Target, molybdopterin synthase sulfur carrier subunit (Terrabacteria group): MASRILKAVITHEMRPHRPMKIAIKLFAGLRDRAGTGDLSVELPEGATVRDAIEAAQHNAPKKWAAPTSLMAAVNNEYVEFTDTVADGDELALIPPVSGG

Starting antibody Fv, numbered sequentially along each chain: VH: DVQLQESGPSLVKPSQTLSLTCSVTGDSFSRYRLSWIRKFPGNRLEYMGYVNGRGYTYYNPSLKSRISITRDTSKNQYYLDLNSVTTEDTATYYCANLLLGYWGQGTLVTVSA VL: DIVLTQSPATLSVTPGNSVSLSCRASQSVSNYLHWYQQKSHESPRLLIKYANTLMSGIPSRFSGSGSGTDFTLSINSVETEDFGMYFCQQSYADPYTFGGGTKLEIK

All structures and binding outcomes here were predicted by computer, and none was measured.

## Trial 1

In a word, the prediction for serine in place of VH Gly53, glutamine in place of VL Thr53 and asparagine in place of VL Asp94 was neutral. The pose shifted, and the serine and glutamine added hydrogen bonds to target Glu77 and Ser69, respectively, while the asparagine lost one to target Thr82. These changes may have cancelled out, and the starting design remained the baseline.

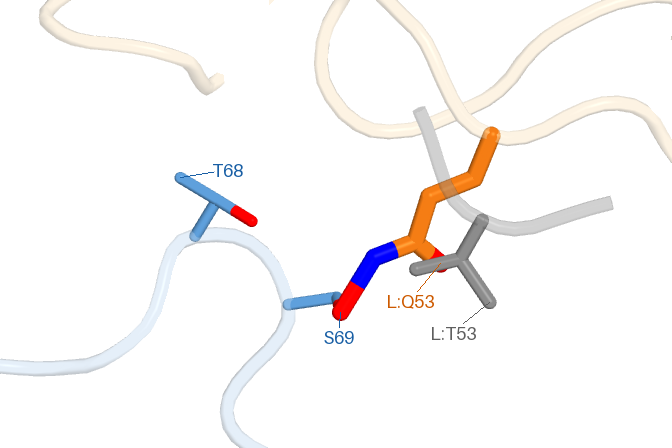
Glutamine in place of VL Thr53 near target Thr68 and Ser69, with the old side chain gray, the new one orange and target residues blue. Throughout, dashed lines are the polar contacts of just the one model drawn; only those that persist from model to model count as bonds in the text.

## Trial 2

With proline in place of VH Leu99 and phenylalanine in place of VL Tyr32, predicted affinity held steady. The CDR-H3 leucine had covered target Met71, Tyr78, Val79 and Glu80, whereas the compact proline reached only Glu80. In a shifted pose, the phenylalanine kept target Phe81 and added Arg50, and new hydrogen bonds to target Tyr78 and Asp83 perhaps helped compensate.

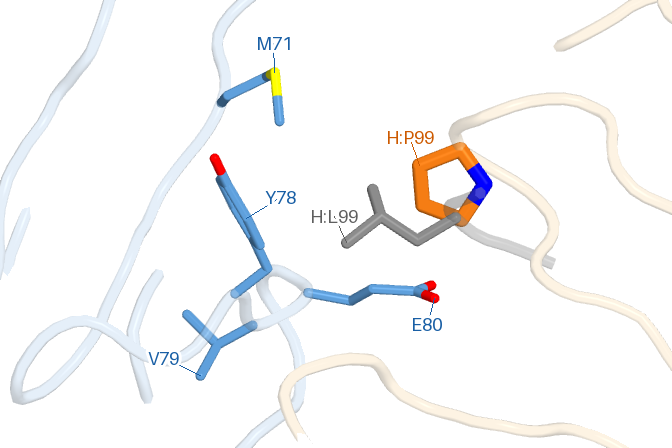
Proline in place of VH Leu99, with target Met71, Tyr78, Val79 and Glu80.

## Trial 3

Lysine in place of VL Asn31 neither helped nor hurt modelled binding. As the pose shifted, this CDR-L1 residue moved its hydrogen bond from the backbone of target Thr68 to that of Pro67. Either polar side chain apparently suited this loop.

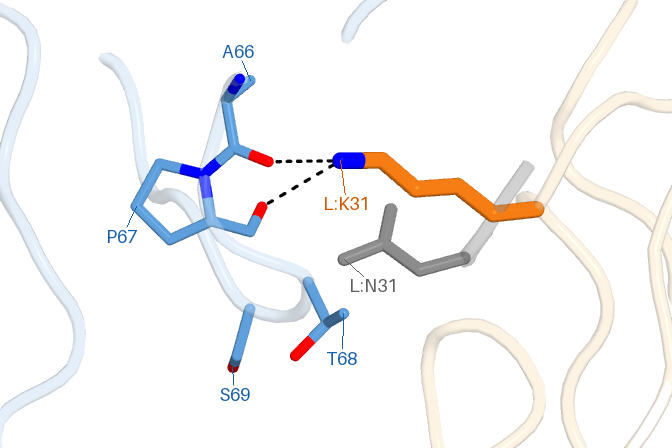
Lysine in place of VL Asn31, beside target Ala66 through Ser69.

## Trial 4

The binder with threonine in place of VH Leu99 was predicted to grip just as tightly as the baseline. It traded leucine's broad packing for backbone and side-chain hydrogen bonds to target Glu80, while VH Arg33 lost its salt bridge to that glutamate. The exchange appeared even.

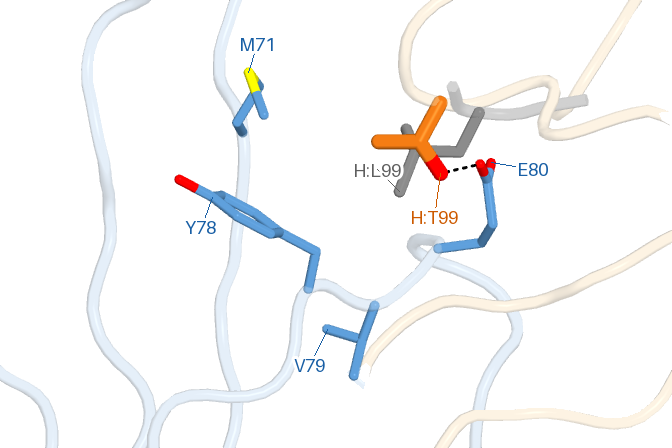
Threonine in place of VH Leu99, with target Met71 and Tyr78 through Glu80.

## Trial 5

With glycine in place of VH Arg31, asparagine in place of VH Tyr32 and asparagine in place of VL Asp94, the variant was predicted to equal the baseline. Arginine's packing against target Glu77 faded, VH position 32 stayed marginal, and the VL asparagine only brushed target Thr82. The lost contacts seemed dispensable.

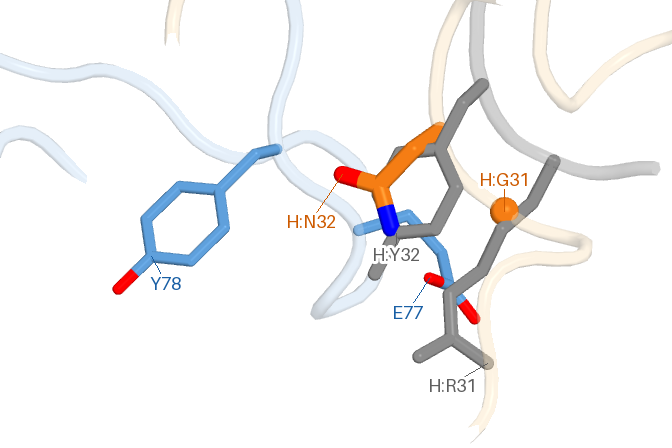
Glycine in place of VH Arg31 and asparagine in place of VH Tyr32, near target Glu77 and Tyr78.

## Trial 6

Swapping in lysine in place of VH Arg54, isoleucine in place of VH Leu98 and lysine in place of VL Asn31 gave a far weaker predicted binder. No reliable pose emerged. The VL mutation had been neutral alone, casting suspicion on the VH pair. Arg54 had formed a salt bridge with target Asp89, which the shorter lysine might not reproduce, though the isoleucine could also have been responsible.

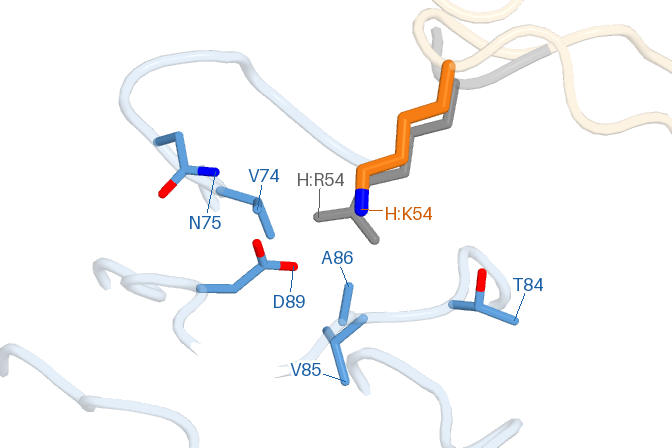
Lysine in place of VH Arg54, overlaid on the earlier pose near target Val74, Ala86 and Asp89.

## Trial 7

The computed verdict on tyrosine in place of VH Asn52 was far worse. The small CDR-H2 amide had hydrogen-bonded to target Asp83. The variant could not be placed with confidence, plausibly because a bulky ring did not fit there.

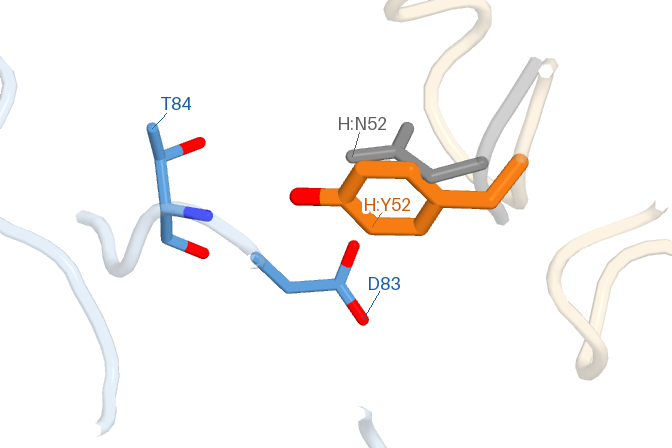
Tyrosine in place of VH Asn52, overlaid on the earlier pose beside target Asp83 and Thr84.

## Trial 8

With asparagine in place of VH Tyr56 and threonine in place of VH Leu99, predicted affinity improved. Threonine again hydrogen-bonded to target Glu80, while position 56 lost its faint contact with target Thr84. The pose shifted, adding hydrogen bonds from VH Arg31, VH Tyr50 and VL Tyr50 to target Tyr78, Asp83 and Leu70, respectively. Since threonine alone had been neutral, the asparagine probably contributed indirectly, perhaps in concert with it. This became the baseline.

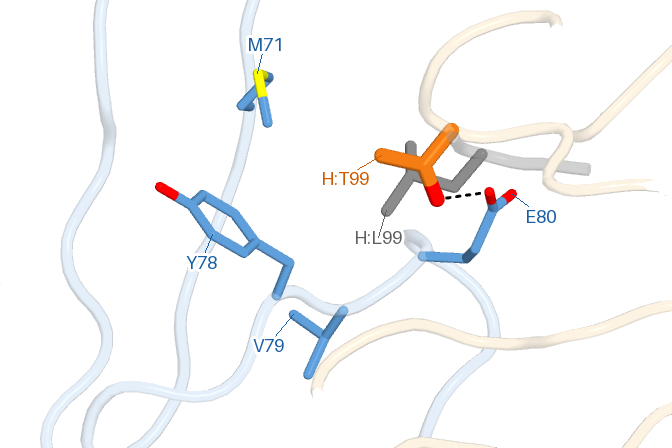
Threonine in place of VH Leu99, shown against target Met71, Tyr78, Val79 and Glu80.

## Trial 9

Lysine in place of VL Tyr96 badly hurt modelled binding. The CDR-L3 tyrosine had hydrogen-bonded to target Glu80. Despite its complementary charge, lysine gave no credible pose, suggesting that a hydroxyl held on a rigid ring mattered more.

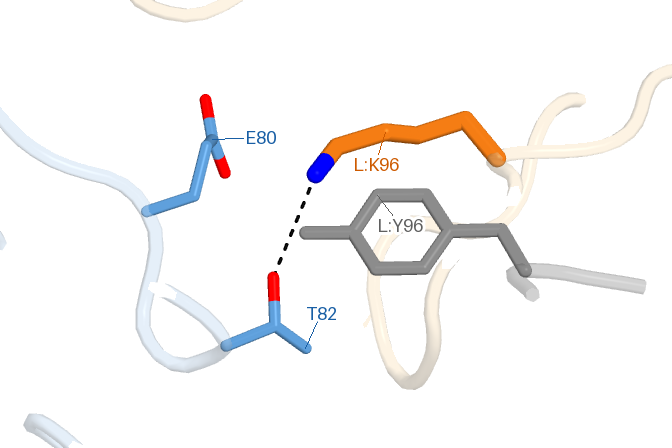
Lysine in place of VL Tyr96, with target Glu80 and Thr82.

## Trial 10

The form with glutamate in place of VH Arg54 was predicted to grip far less tightly. In this baseline, arginine contacted target Val74, Glu77 and Thr84 and kept its salt bridge to Asp89. Reversing the charge likely brought repulsion from this acidic patch, and no dependable pose was found.

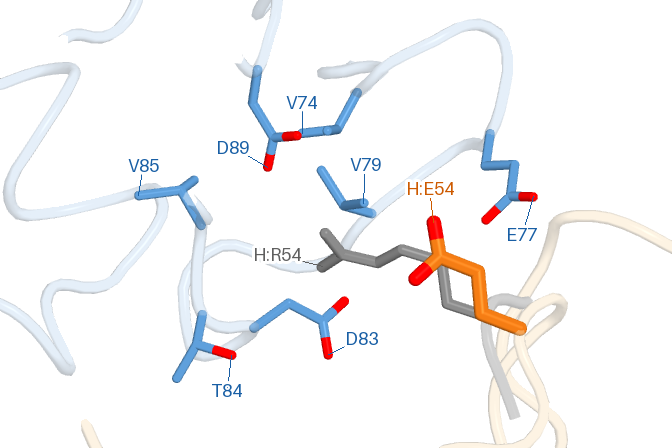
Glutamate in place of VH Arg54, overlaid on the earlier pose near target Val74, Glu77, Thr84 and Asp89.

## Trial 11

Against the baseline, the variant with arginine in place of VL Tyr32 and lysine in place of VL Tyr92 was predicted to be much weaker. Both rings had rested against target Arg50, with the first also touching Phe81 and the second hydrogen-bonding to Arg50. Two positive charges beside that arginine may explain why the pose became uncertain.

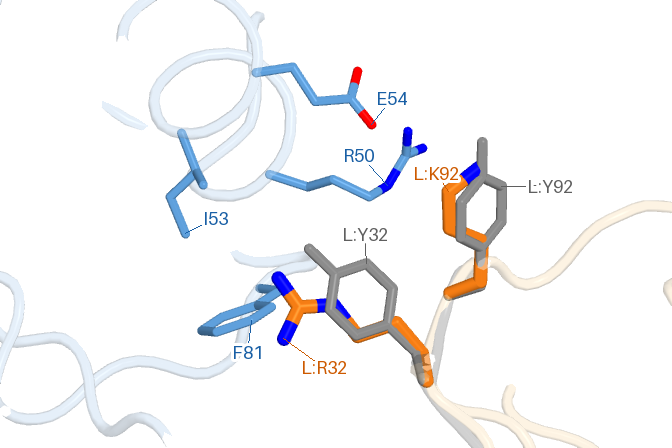
Arginine in place of VL Tyr32 and lysine in place of VL Tyr92, overlaid on the earlier pose near target Arg50 and Phe81.

## Trial 12

Introducing lysine in place of VH Arg54, tryptophan in place of VL Tyr50 and isoleucine in place of VL Tyr96 left a far weaker predicted binder. It had no trustworthy pose. The replaced residues had bonded to target Asp89, the Leu70 backbone and Glu80, respectively. Any mutation could have been responsible, although positions 54 and 96 had already looked sensitive.

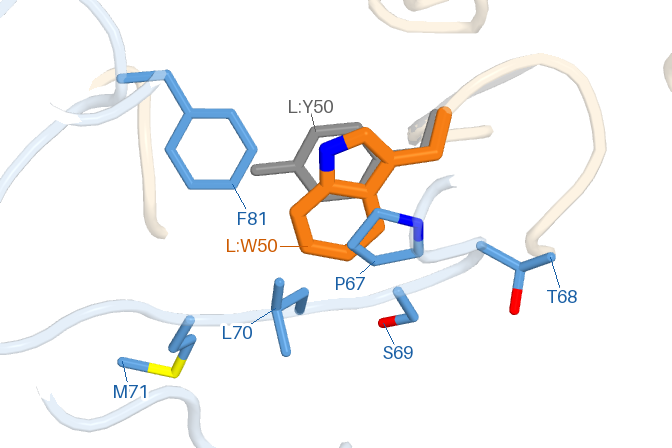
Tryptophan in place of VL Tyr50, overlaid on the earlier pose near target Pro67 through Met71 and Phe81.

## Trial 13

In a word, the prediction for leucine in place of VL Tyr32 was better. Leucine kept the contact with target Phe81 but let go of Arg50. VL Thr53 gained a hydrogen bond to target Ser69 while several VH hydrogen bonds disappeared, so the contacts did not clearly explain the gain. A smaller nonpolar side chain may have fitted Phe81 better. The mutation joined the baseline.

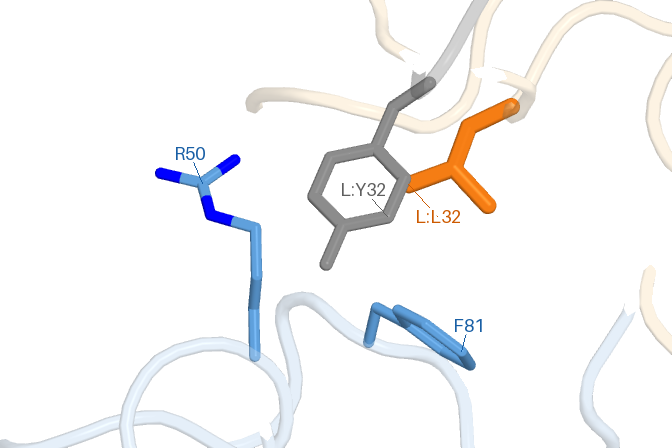
Leucine in place of VL Tyr32, with target Arg50 and Phe81.

## Trial 14

With serine in place of VH Arg31, glutamine in place of VL Thr53 and leucine in place of VL Asp94, predicted affinity declined. Serine only grazed target Glu77, and the VL mutations removed hydrogen bonds to target Ser69 and Thr82. New contacts elsewhere with target Glu80 and Thr82 apparently did not make up for the combined losses.

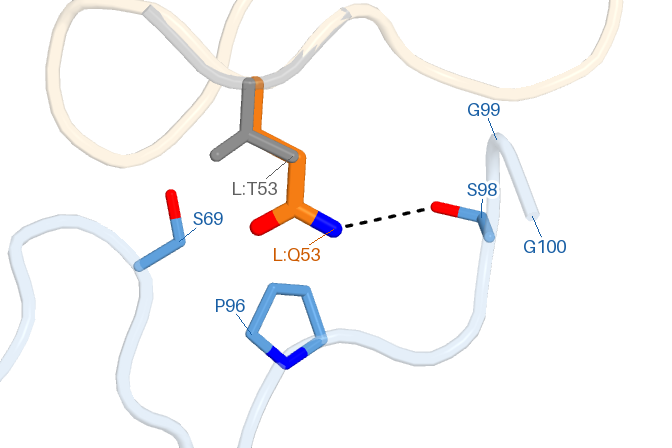
Glutamine in place of VL Thr53, near target Ser69, Pro96 and Ser98 through Gly100.

## Trial 15

Threonine in place of VH Ser30, phenylalanine in place of VL Tyr50 and phenylalanine in place of VL Tyr92 together helped modelled binding greatly. VH position 30 stayed out of contact. VL Phe50 gave up a hydrogen bond to the target Leu70 backbone but kept packing against Ser69, Leu70 and Met71 and added Pro96, a largely nonpolar patch that plausibly suited a plain ring. VL Phe92 retained its packing and backbone hydrogen bond with target Arg50, and VH gained packing against target Glu77 and Tyr78. No mutation was tested alone, and all three entered the baseline.

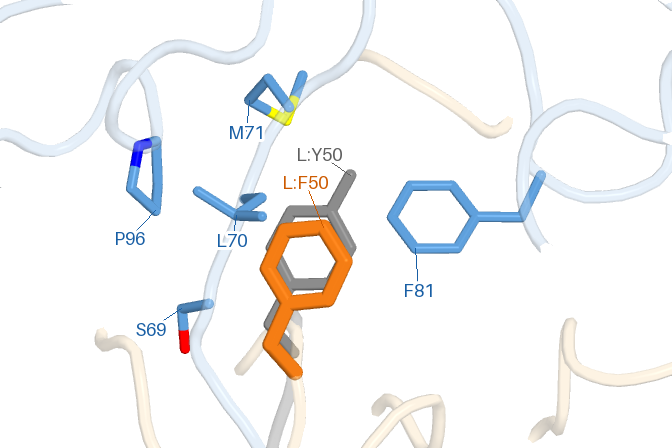
Phenylalanine in place of VL Tyr50, with target Ser69, Leu70, Met71, Phe81 and Pro96.

## Trial 16

The binder with glycine in place of VH Arg31 was predicted to hold on about as tightly as the baseline. It lost both packing and a salt bridge with target Glu77, so that ion pair seemed to contribute little.

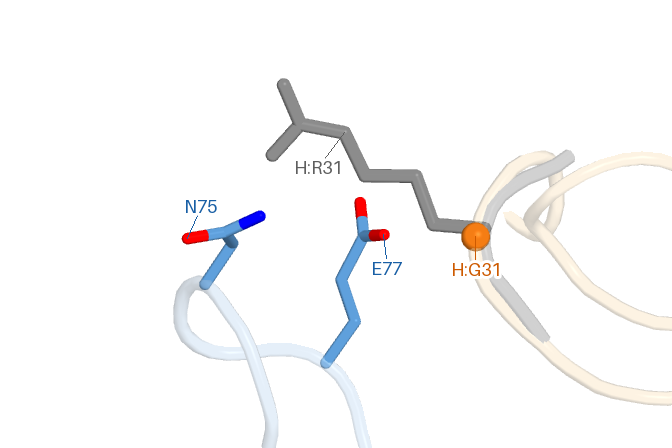
Glycine in place of VH Arg31, near target Asn75 and Glu77.

## Trial 17

With arginine in place of VH Tyr50 and phenylalanine in place of VL Leu32, the variant was predicted to be far weaker than the baseline. Arginine turned a marginal contact into a salt bridge with target Asp83, but VH Asn52 lost its hydrogen bond to that residue, and VH Arg33 lost one to target Thr82. Phenylalanine still met target Phe81. The arginine may have disrupted its neighbours, though the larger VL residue could have shared the blame.

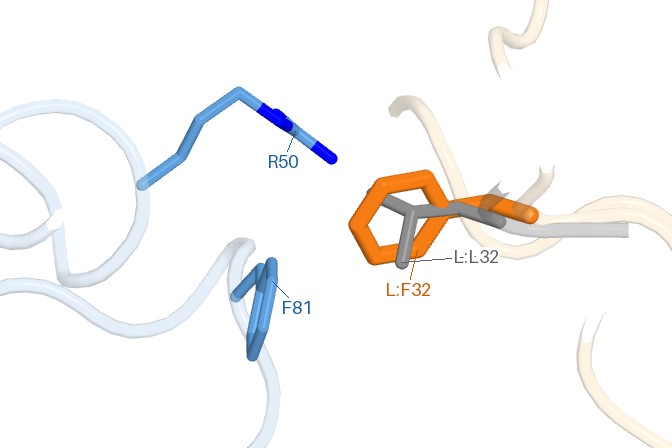
Phenylalanine in place of VL Leu32, with target Arg50 and Phe81.

## Trial 18

Swapping in leucine in place of VL Asp94 and proline in place of VL Tyr96 produced a much weaker predicted binder. Leucine touched target Thr82 without hydrogen-bonding, proline lost target Glu80, and VH contacts with target Glu77 and Thr82 also went. The result fitted the earlier sensitivity of position 96 without isolating it.

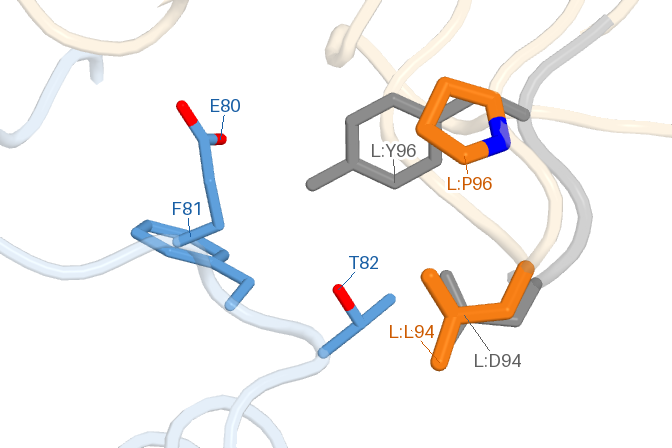
Leucine in place of VL Asp94 and proline in place of VL Tyr96, near target Glu80, Phe81 and Thr82.

## Final design

The best design came from trial 15, with a confidently modelled interface and far stronger predicted binding than the start. It carried VH Thr30, Asn56 and Thr99, and VL Leu32, Phe50 and Phe92.

Final sequence: VH: DVQLQESGPSLVKPSQTLSLTCSVTGDSFTRYRLSWIRKFPGNRLEYMGYVNGRGNTYYNPSLKSRISITRDTSKNQYYLDLNSVTTEDTATYYCANLTLGYWGQGTLVTVSA VL: DIVLTQSPATLSVTPGNSVSLSCRASQSVSNLLHWYQQKSHESPRLLIKFANTLMSGIPSRFSGSGSGTDFTLSINSVETEDFGMYFCQQSFADPYTFGGGTKLEIK

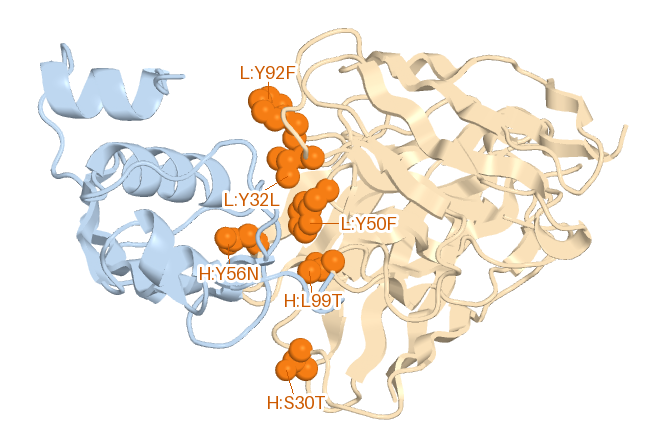
The final complex, with the target pale blue, the binder pale orange and side chains that differ from the start as orange spheres.

## What the predictions favored

On the target's acidic surface, the predictions favored specific polar partners: VH Arg54 for Asp89, the small VH Asn52 and VH Arg33 for Asp83, and the hydroxyls of VL Tyr96 and VH Thr99 for Glu80. Nearby they favored nonpolar side chains: VL Leu32 against target Phe81 and, as part of a combination, VL Phe50 on target Met71 and Pro96 and VL Phe92 on target Arg50. VH position 31 and VL position 31 tolerated change.

The predictions argued against replacing VH Arg54 or VL Tyr96, adding bulk at VH position 52, or placing positive charges beside target Arg50. Variants with leucine at VL position 94 or arginine at VH position 50 also fared poorly, though both mutations were tried only alongside others.